# Nanobody variants against a DUF559 domain-containing protein

The target is a DUF559 domain-containing protein from Phascolarctobacterium.

Target sequence: MFNNLSDRATKNFAKKLRRAMTKQEKHLWYDFLQKHRCKWYKQKPIGKYIADFYCGHVKLIVELDGSQHYEDKHAKYDERRTAYFNDLGITVIRFPNNAIDKNFNSVCDEIEKVVSALELIMKT

Starting nanobody, numbered sequentially rather than by an antibody scheme: QLQLVESGGGLVQAGGSMRLSCAASGSIAGYIMGWHRQAPGKQRELVAAILGGGTGYDDSVKGRFTISRDNTKNTVYLQMNSLKVEDTAVYYCARWSFSSYPRVYWGQGTQVTVSS

Here is the predicted structure of the unmutated complex.
């Protein structure tokens, strides 16, 4: 019998929904987000979706997009997904995987710029 | 490509006021909009930002500057009051993108010079 079903079931459900991180996601996490001045979560369950990376301090999701072959399919799901998060007051930004591979420092700089802008807005 | 055009800069005496405008060639609704400034020999710094009904300000301008927007005109404003010589800079409007390829769009800037 699961005498802690509320807590244990929640943890097991999140485990089941998570996928292994891609190489690019590992790169962004271990080389930038984990070391960032704000706290980030990887593969964070938020409502009915799992966000790639989430910063609660500024309500910001960062997501990495896969190959060009899935752009039309991703566009429809991304629109519904973004609208869902925006209704919760969460900002979503996306980077293609090749930006991580080829322009990593620029991706990090853009994330920092968005965090800084959101920090100013939320302090007031 | 989105274009941002700043206007309203110029020369003003310390203690004076000035209003900057940033006209966008496309929608600004739902985007983070901001004003940055760059003084000679210094890095560009964010001074004000707006998203939806929320606004935020750098401590150096808080209480003196007000960011606002008119989504029907795709225009962002910066009202600058109680200007100081230290506010002298080129002021840039910015819009953050939330697309699959995030980028910041910049205007060409407008000079603000505050004389003593």
């Amino acid at each position: 019998m699961f005498n802690n079903l509320s807590d244990r079931a929640t943890k097991n459900f999140a485990k089941k929904l998570r996928r292994a991180m891609t190489k690019q996601e590992k790169h962004l996490w271990y080389d930038f987000l984990q070391k960032h001045r704000c706290k980030w979560y990887k593969q964070k369950p938020i409502g009915k979706y799992i966000a790639d990376f989430y910063c609660g301090h500024v309500k910001l999701i960062v997501e990495l997009d896969g190959s060009q072959h899935y752009e039309d399919k991703h566009a429809k799901y991304d629109e519904r997904r973004t609208a869902y998060f925006n209704d919760l007051g969460i900002t979503v930004i996306r980077f293609p995987n090749n930006a991580i591979d080829k322009n990593f420092n620029s991706v990090c700089d853009e994330i920092e710029k968005v965090v800084s802008a959101l920090e100013l807005i939320m302090k007031t | 490509q989105l274009q941002l055009v700043e206007s309203g800069g110029g020369l003003v005496q310390a203690g004076g006021s000035m209003r900057l405008s940033c006209a966008a060639s496309g929608s600004i609704a739902g985007y983070i909009m901001g004003w940055h400034r760059q003084a000679p020999g210094k890095q560009r710094e964010l001074v004000a930002a707006i998203l939806g009904g929320g606004t935020g300000y750098d401590d150096s301008v808080k209480g003196r500057f007000t960011i606002s927007r008119d989504n029907t005109k795709n225009t962002v404003y910066l009202q600058m009051n109680s200007l100081k010589v230290e506010d002298t800079a080129v002021y840039y409007c910015a819009r953050w993108s939330f697309s699959s390829y995030p980028r910041v769009y910049w205007g060409q800037g407008t000079q603000v010079t505050v004389s003593s």

Nothing here rests on measurement; every structure and every effect on binding is a computed prediction.

## 1. Ile32→Met + Ser97→Gly

Problem: In the binder, Ile32 of CDR1 rests against target Leu118, and Ser97 of CDR3 grazes target Ile93. Is the Ile32→Met + Ser97→Gly variant predicted to be a poorer binder than the starting design?

Solution: Yes, it is predicted to be poorer, and the start remains the incumbent, the best design so far. No reliable bound arrangement emerges. Methionine and glycine may both add unhelpful flexibility, but their effects cannot be separated.

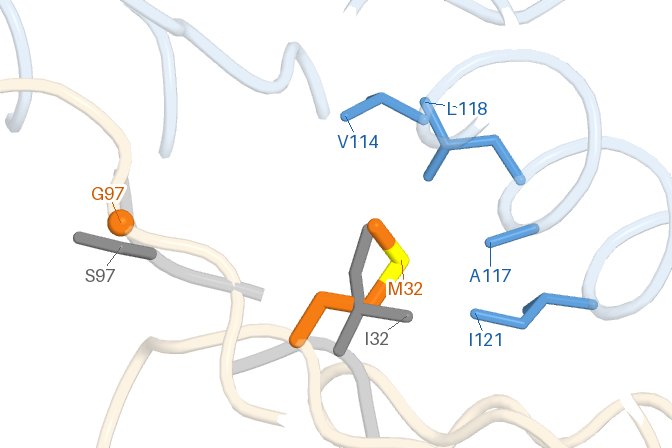
Ile32→Met + Ser97→Gly, with old side chains in gray, new in orange, and target Val114, Ala117, Leu118 and Ile121 in blue. The close-ups each come from a single predicted structure, whose polar contacts are dashed; a bond that most other predictions lack is treated as absent in the text.

## 2. Leu51→Tyr + Tyr57→Arg

Problem: In the binder's CDR2, Leu51 lightly touches target Thr91, Leu118 and Ile121, while Tyr57 brushes target Leu120. Is predicted binding impaired by Leu51→Tyr + Tyr57→Arg?

Solution: No, it is predicted to be roughly preserved, and the incumbent stays. Tyr51 settles against target Leu118 and Ile121, while Arg57 only brushes Leu120. The closer packing brings no net benefit in this pairing.

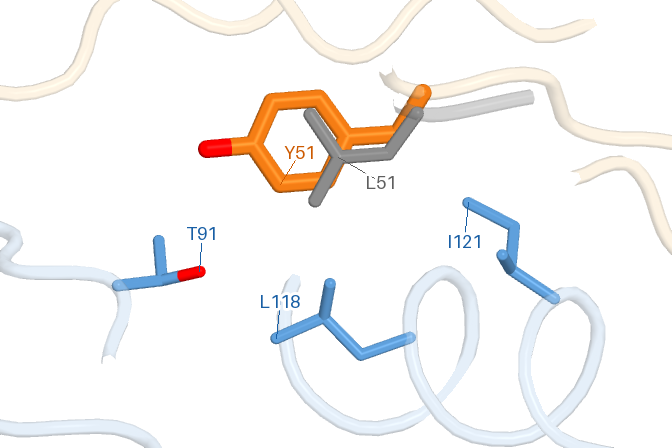
Leu51→Tyr beside target Thr91, Leu118 and Ile121.

## 3. Trp96→Tyr + Phe98→Lys

Problem: In the binder's CDR3, Trp96 lies against target Val114 and Ala117, and Phe98 against target Thr91 and Ile93. Assume Trp96→Tyr + Phe98→Lys were introduced. Is binding predicted to drop?

Solution: No, it is predicted to rise sharply, and this variant becomes the incumbent. Tyr96 keeps both helix contacts and adds target Lys113, while Lys98 skims target Val92, Ile93 and Arg94. The smaller ring may fit the helix better, and a flexible lysine may let the loop settle along the strand. Neither substitution can be credited alone.

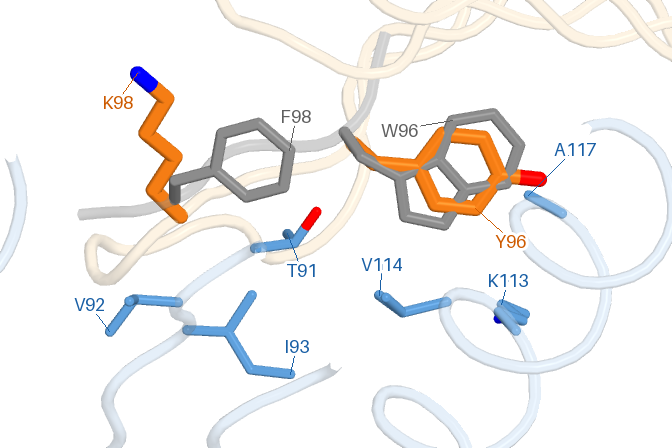
Trp96→Tyr + Phe98→Lys with target Thr91, Val92, Ile93, Lys113, Val114 and Ala117.

## 4. Gly54→Leu

Problem: Binder Gly54, in CDR2, makes marginal contact with target Ile121. Can Gly54→Leu be regarded as beneficial for modelled engagement of the target?

Solution: No, it is predicted to be inconsequential and is not kept. Leucine does pack against target Ile121, but binder Ala49 already contacts that residue, so further hydrophobic cover may add little.

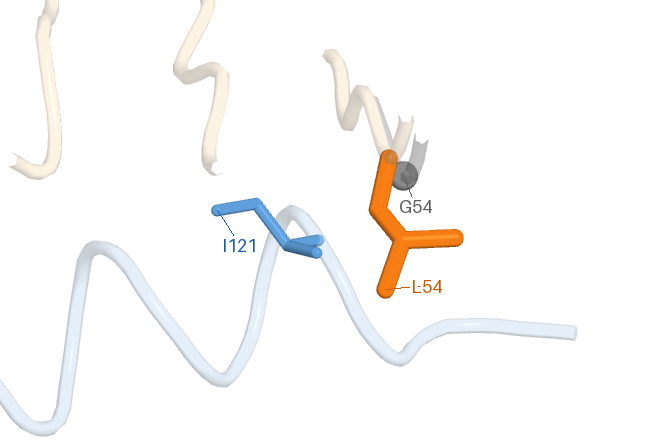
Gly54→Leu next to target Ile121.

## 5. Tyr96→Gly

Problem: Binder Tyr96 lies across target Lys113, Val114 and Ala117. Assess whether the Tyr96→Gly variant is likely to gain or lose predicted affinity.

Solution: It is predicted to lose a great deal, so tyrosine stays. The variant cannot be placed on the target with confidence. Removing the side chain probably leaves a gap over the helix, which suggests that this position anchors the interface.

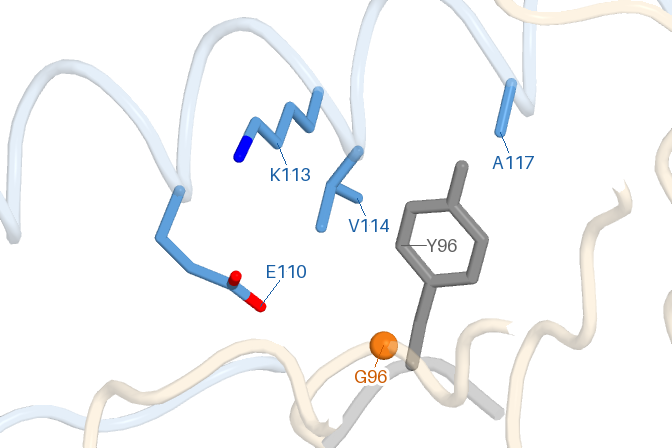
Tyr96→Gly with target Glu110, Lys113, Val114 and Ala117.

## 6. Ile50→Tyr

Problem: Binder Ile50, in CDR2, only just reaches target Ile121. Is the Ile50→Tyr variant predicted to be a poorer binder than the incumbent?

Solution: No, it is modelled as about equivalent, and the incumbent stands. Tyrosine touches target Ile121 just as faintly, so its extra bulk probably lies outside the interface.

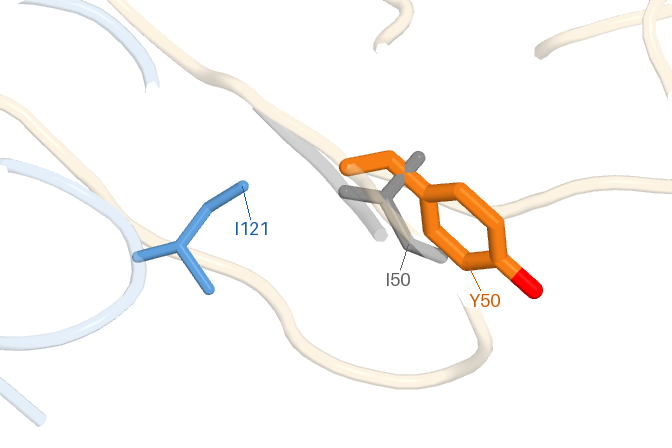
Ile50→Tyr near target Ile121.

## 7. Ala49→Tyr + Tyr96→Met

Problem: Binder Ala49, in CDR2, sits against target Ala117 and Ile121, and binder Tyr96 against target Lys113, Val114 and Ala117. Is predicted binding impaired by Ala49→Tyr + Tyr96→Met?

Solution: Yes, it is predicted to be severely impaired, and the pair is discarded. No dependable complex is obtained. Tyrosine may be too large for the space alanine occupies, and methionine may replace the ring at 96 poorly. Either or both could be responsible.

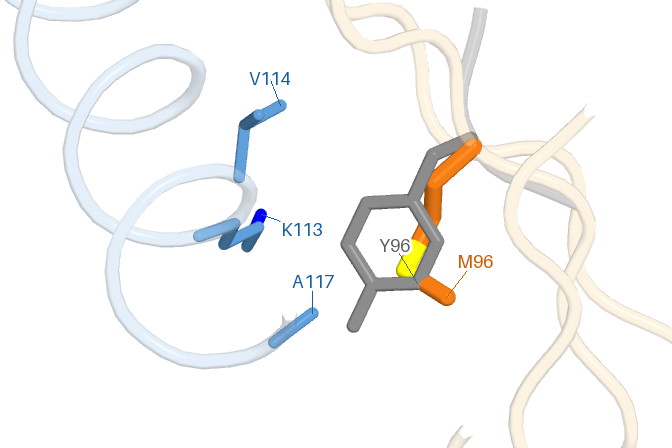
Tyr96→Met, laid onto the earlier design's pose, with target Lys113, Val114 and Ala117.

## 8. Ile50→Val

Problem: The incumbent's Ile50 has only its glancing contact with target Ile121. Assume Ile50→Val were introduced. Is binding predicted to drop?

Solution: No, it is predicted to stay about level, and isoleucine is retained. Valine keeps the same light touch. With both a larger and a smaller residue tolerated, this side chain seems to matter little to the interface.

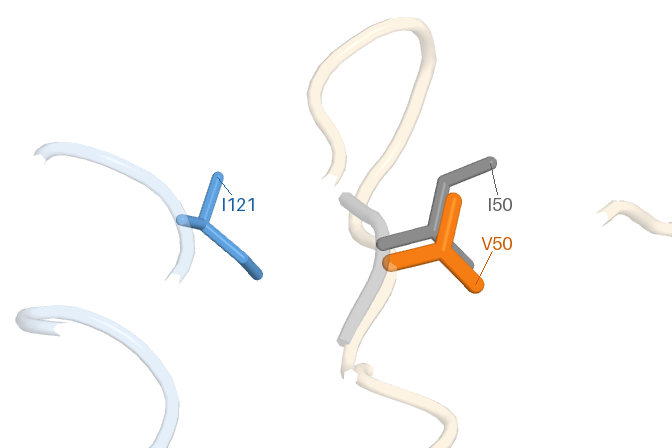
Ile50→Val near target Ile121.

## 9. Gly56→Asn

Problem: Binder Gly56, in CDR2, grazes target Leu120 and Ile121. Can Gly56→Asn be regarded as beneficial for modelled engagement of the target?

Solution: No, it is predicted to be highly detrimental, so glycine stays. The variant has no trustworthy bound structure, and glycine's sparse contacts do not explain so large a loss. There may be no room for a side chain, or the loop may need a backbone shape that glycine adopts most easily.

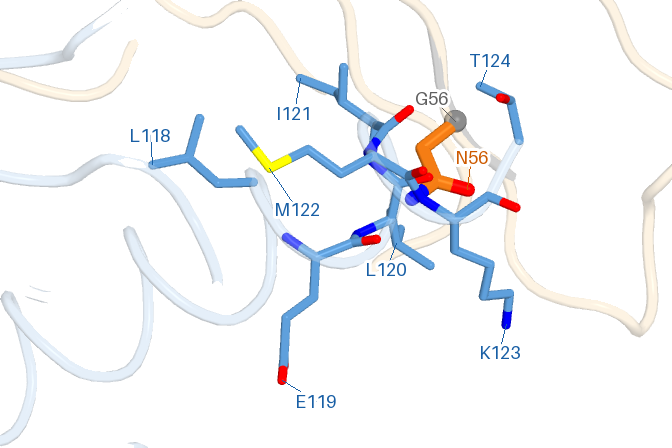
Gly56→Asn, laid onto the earlier design's pose, with target residues Leu118 through Thr124.

## 10. Leu51→Val

Problem: Binder Leu51 lightly contacts target Thr91, Leu118 and Ile121. Assess whether the Leu51→Val variant is likely to gain or lose predicted affinity.

Solution: It is expected to lose affinity and is not kept. Valine presses on target Ile121 but no longer reaches Thr91 or Leu118. Since tyrosine is tolerated here in variant 2, albeit with a second substitution, reach may matter more than one close contact.

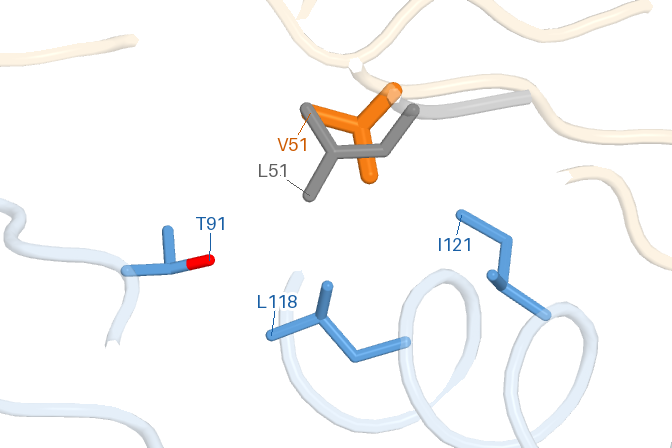
Leu51→Val beside target Thr91, Leu118 and Ile121.

## 11. Val104→Thr

Problem: Binder Val104, in CDR3, brushes target Glu110 and Lys113. Is the Val104→Thr variant predicted to be a poorer binder than the incumbent?

Solution: No, it is predicted to be better and becomes the incumbent. Thr104 hydrogen-bonds to target Glu110 through both side chain and backbone. Binder Ser97 gains the same kinds of bond to that glutamate and also packs against it. Threonine resembles valine in shape but carries a hydroxyl, which probably suits the neighboring carboxylate better than a methyl does.

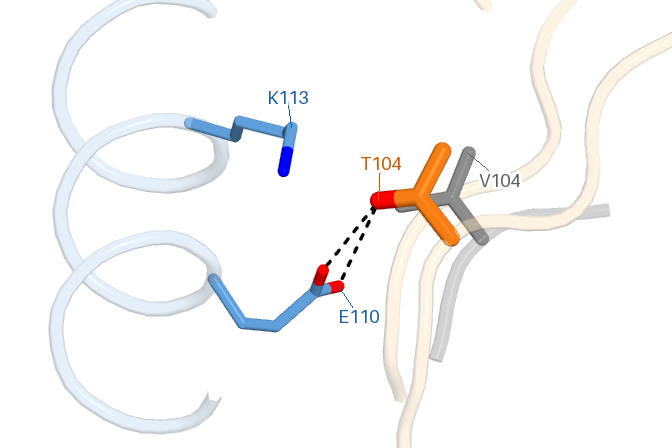
Val104→Thr with target Glu110 and Lys113.

## 12. Tyr96→Ile

Problem: Binder Tyr96 still covers target Lys113, Val114 and Ala117. Is predicted binding impaired by Tyr96→Ile?

Solution: Yes, it is predicted to be impaired, and tyrosine remains. Isoleucine holds target Lys113 and Val114 but misses Ala117. Binder Thr104 gains packing against target Lys113, while binder Ser97 loses its packing against target Ile93 and Glu110. Isoleucine branches close to the backbone, which may shift the adjoining loop unfavorably.

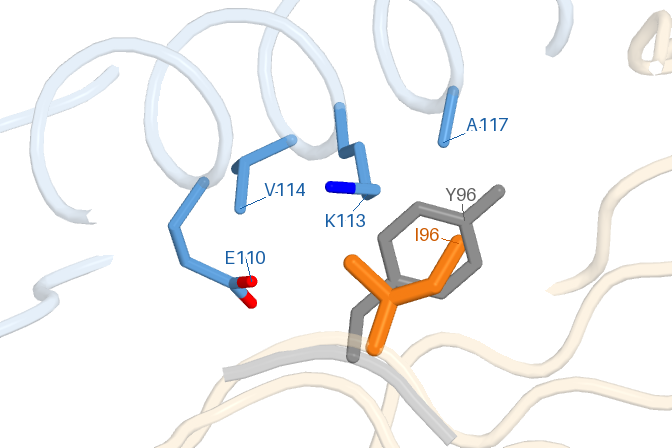
Tyr96→Ile with target Glu110, Lys113, Val114 and Ala117.

## 13. Ser100→Gly

Problem: Binder Ser100, in CDR3, has no consistent contact with the target. Assume Ser100→Gly were introduced. Is binding predicted to drop?

Solution: No, it is predicted to rise, making this the incumbent. Gly100 forms a backbone-to-backbone hydrogen bond with target Arg94. Binder Tyr101 gains packing against target Ala99 and Asn103, and binder Pro102 against target Ser106. Binder Ser97 and Ser99 give up packing against target Ile93 and Arg94, respectively. Glycine probably permits a turn that brings the loop's backbone up to the target strand.

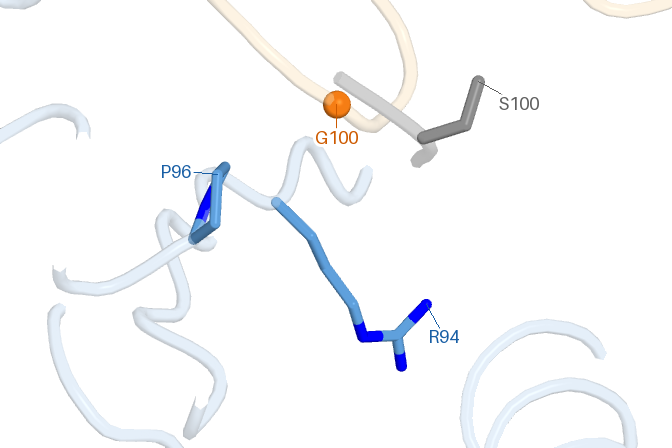
Ser100→Gly beside target Arg94 and Pro96.

## 14. Arg103→Asn

Problem: Binder Arg103, in CDR3, scarcely meets target Glu110. Can Arg103→Asn be regarded as beneficial for modelled engagement of the target?

Solution: No, it is predicted to make little difference and is not adopted. Asparagine is equally peripheral, suggesting that arginine's charge contributes little. Binder Thr104 loses its backbone hydrogen bond to target Glu110 without evident cost.

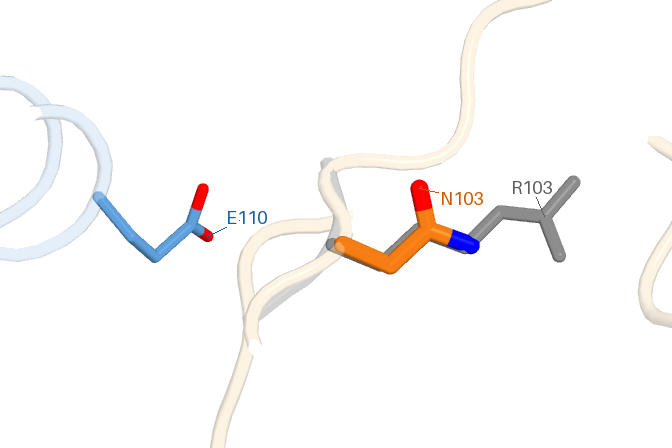
Arg103→Asn near target Glu110.

## 15. Tyr96→Leu + Arg103→Lys

Problem: Binder Tyr96 rests on target Lys113, Val114 and Ala117, and binder Arg103 skims target Glu110. Assess whether the Tyr96→Leu + Arg103→Lys variant is likely to gain or lose predicted affinity.

Solution: Likely neither; predicted affinity roughly holds, and the incumbent stays. Lys103 remains marginal, and Leu96 contacts target Lys113 and Val114 but not Ala117. Isoleucine makes those same contacts yet fares worse, so side-chain shape may matter more than reaching Ala117. The comparison is imperfect, because binder positions 100 and 103 also differ.

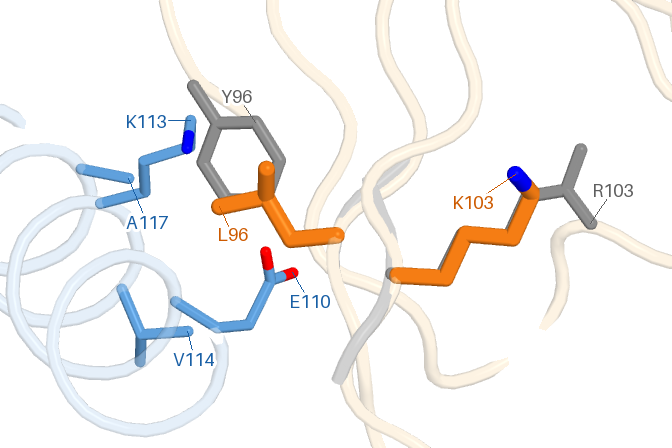
Tyr96→Leu + Arg103→Lys with target Glu110, Lys113, Val114 and Ala117.

## 16. Thr55→Gly

Problem: Binder Thr55, in CDR2, lightly touches target Leu120, Ile121 and Thr124. Is the Thr55→Gly variant predicted to be a poorer binder than the incumbent?

Solution: No, it is computed to be about equivalent and is not carried forward. Gly55 makes a backbone hydrogen bond to target Thr124, but a bond to the chain's last residue, which is probably mobile, may be worth little.

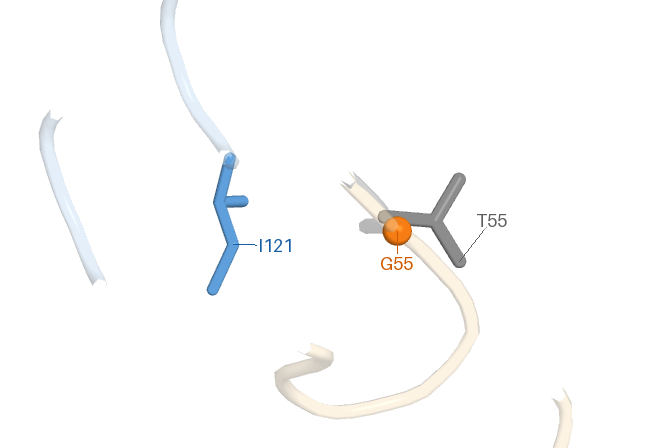
Thr55→Gly near target Ile121.

## What the predictions favor

The best design carries Trp96→Tyr + Phe98→Lys + Ser100→Gly + Val104→Thr. It is predicted to bind far better than the start, and its interface is modelled with confidence.

Final sequence: QLQLVESGGGLVQAGGSMRLSCAASGSIAGYIMGWHRQAPGKQRELVAAILGGGTGYDDSVKGRFTISRDNTKNTVYLQMNSLKVEDTAVYYCARYSKSGYPRTYWGQGTQVTVSS

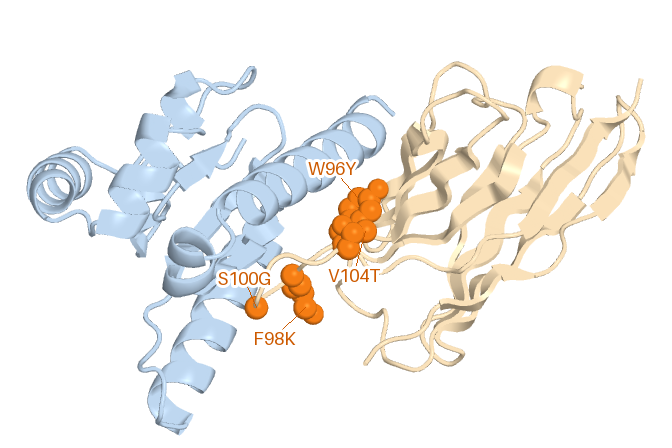
The whole final complex, with the target pale blue, the binder pale orange and the side chains that differ from the start as orange spheres.

Along the target helix from Lys113 to Ile121, the predictions favor hydrophobic cover from binder Ile32, framework Leu46, Ala49 and Tyr96. Position 96 appears to need a substantial side chain: tyrosine serves well, and leucine is tolerated alongside Lys103. Binder position 51 seems to need leucine's reach, and in the final design it rests against target Thr91.

The rest of CDR3 supplies the polar contacts. Hydroxyl-bearing Ser97 and Thr104 hydrogen-bond to target Glu110, while the backbones of Lys98 and Gly100 pair with that of target Arg94. Binder Tyr101 lies against target Pro96, Asn98, Ala99 and Asn103 and hydrogen-bonds to Asn98. Binder Pro102 nestles among target Phe95, Ser106, Val107 and Glu110.

In the binder, the predictions disfavor glycine or isoleucine at 96, valine at 51 and asparagine in place of Gly56, as well as the pairs Ile32→Met + Ser97→Gly and Ala49→Tyr + Tyr96→Met. The substitutions tried at 50, 54, 55 and 103 change little, even where they add a contact.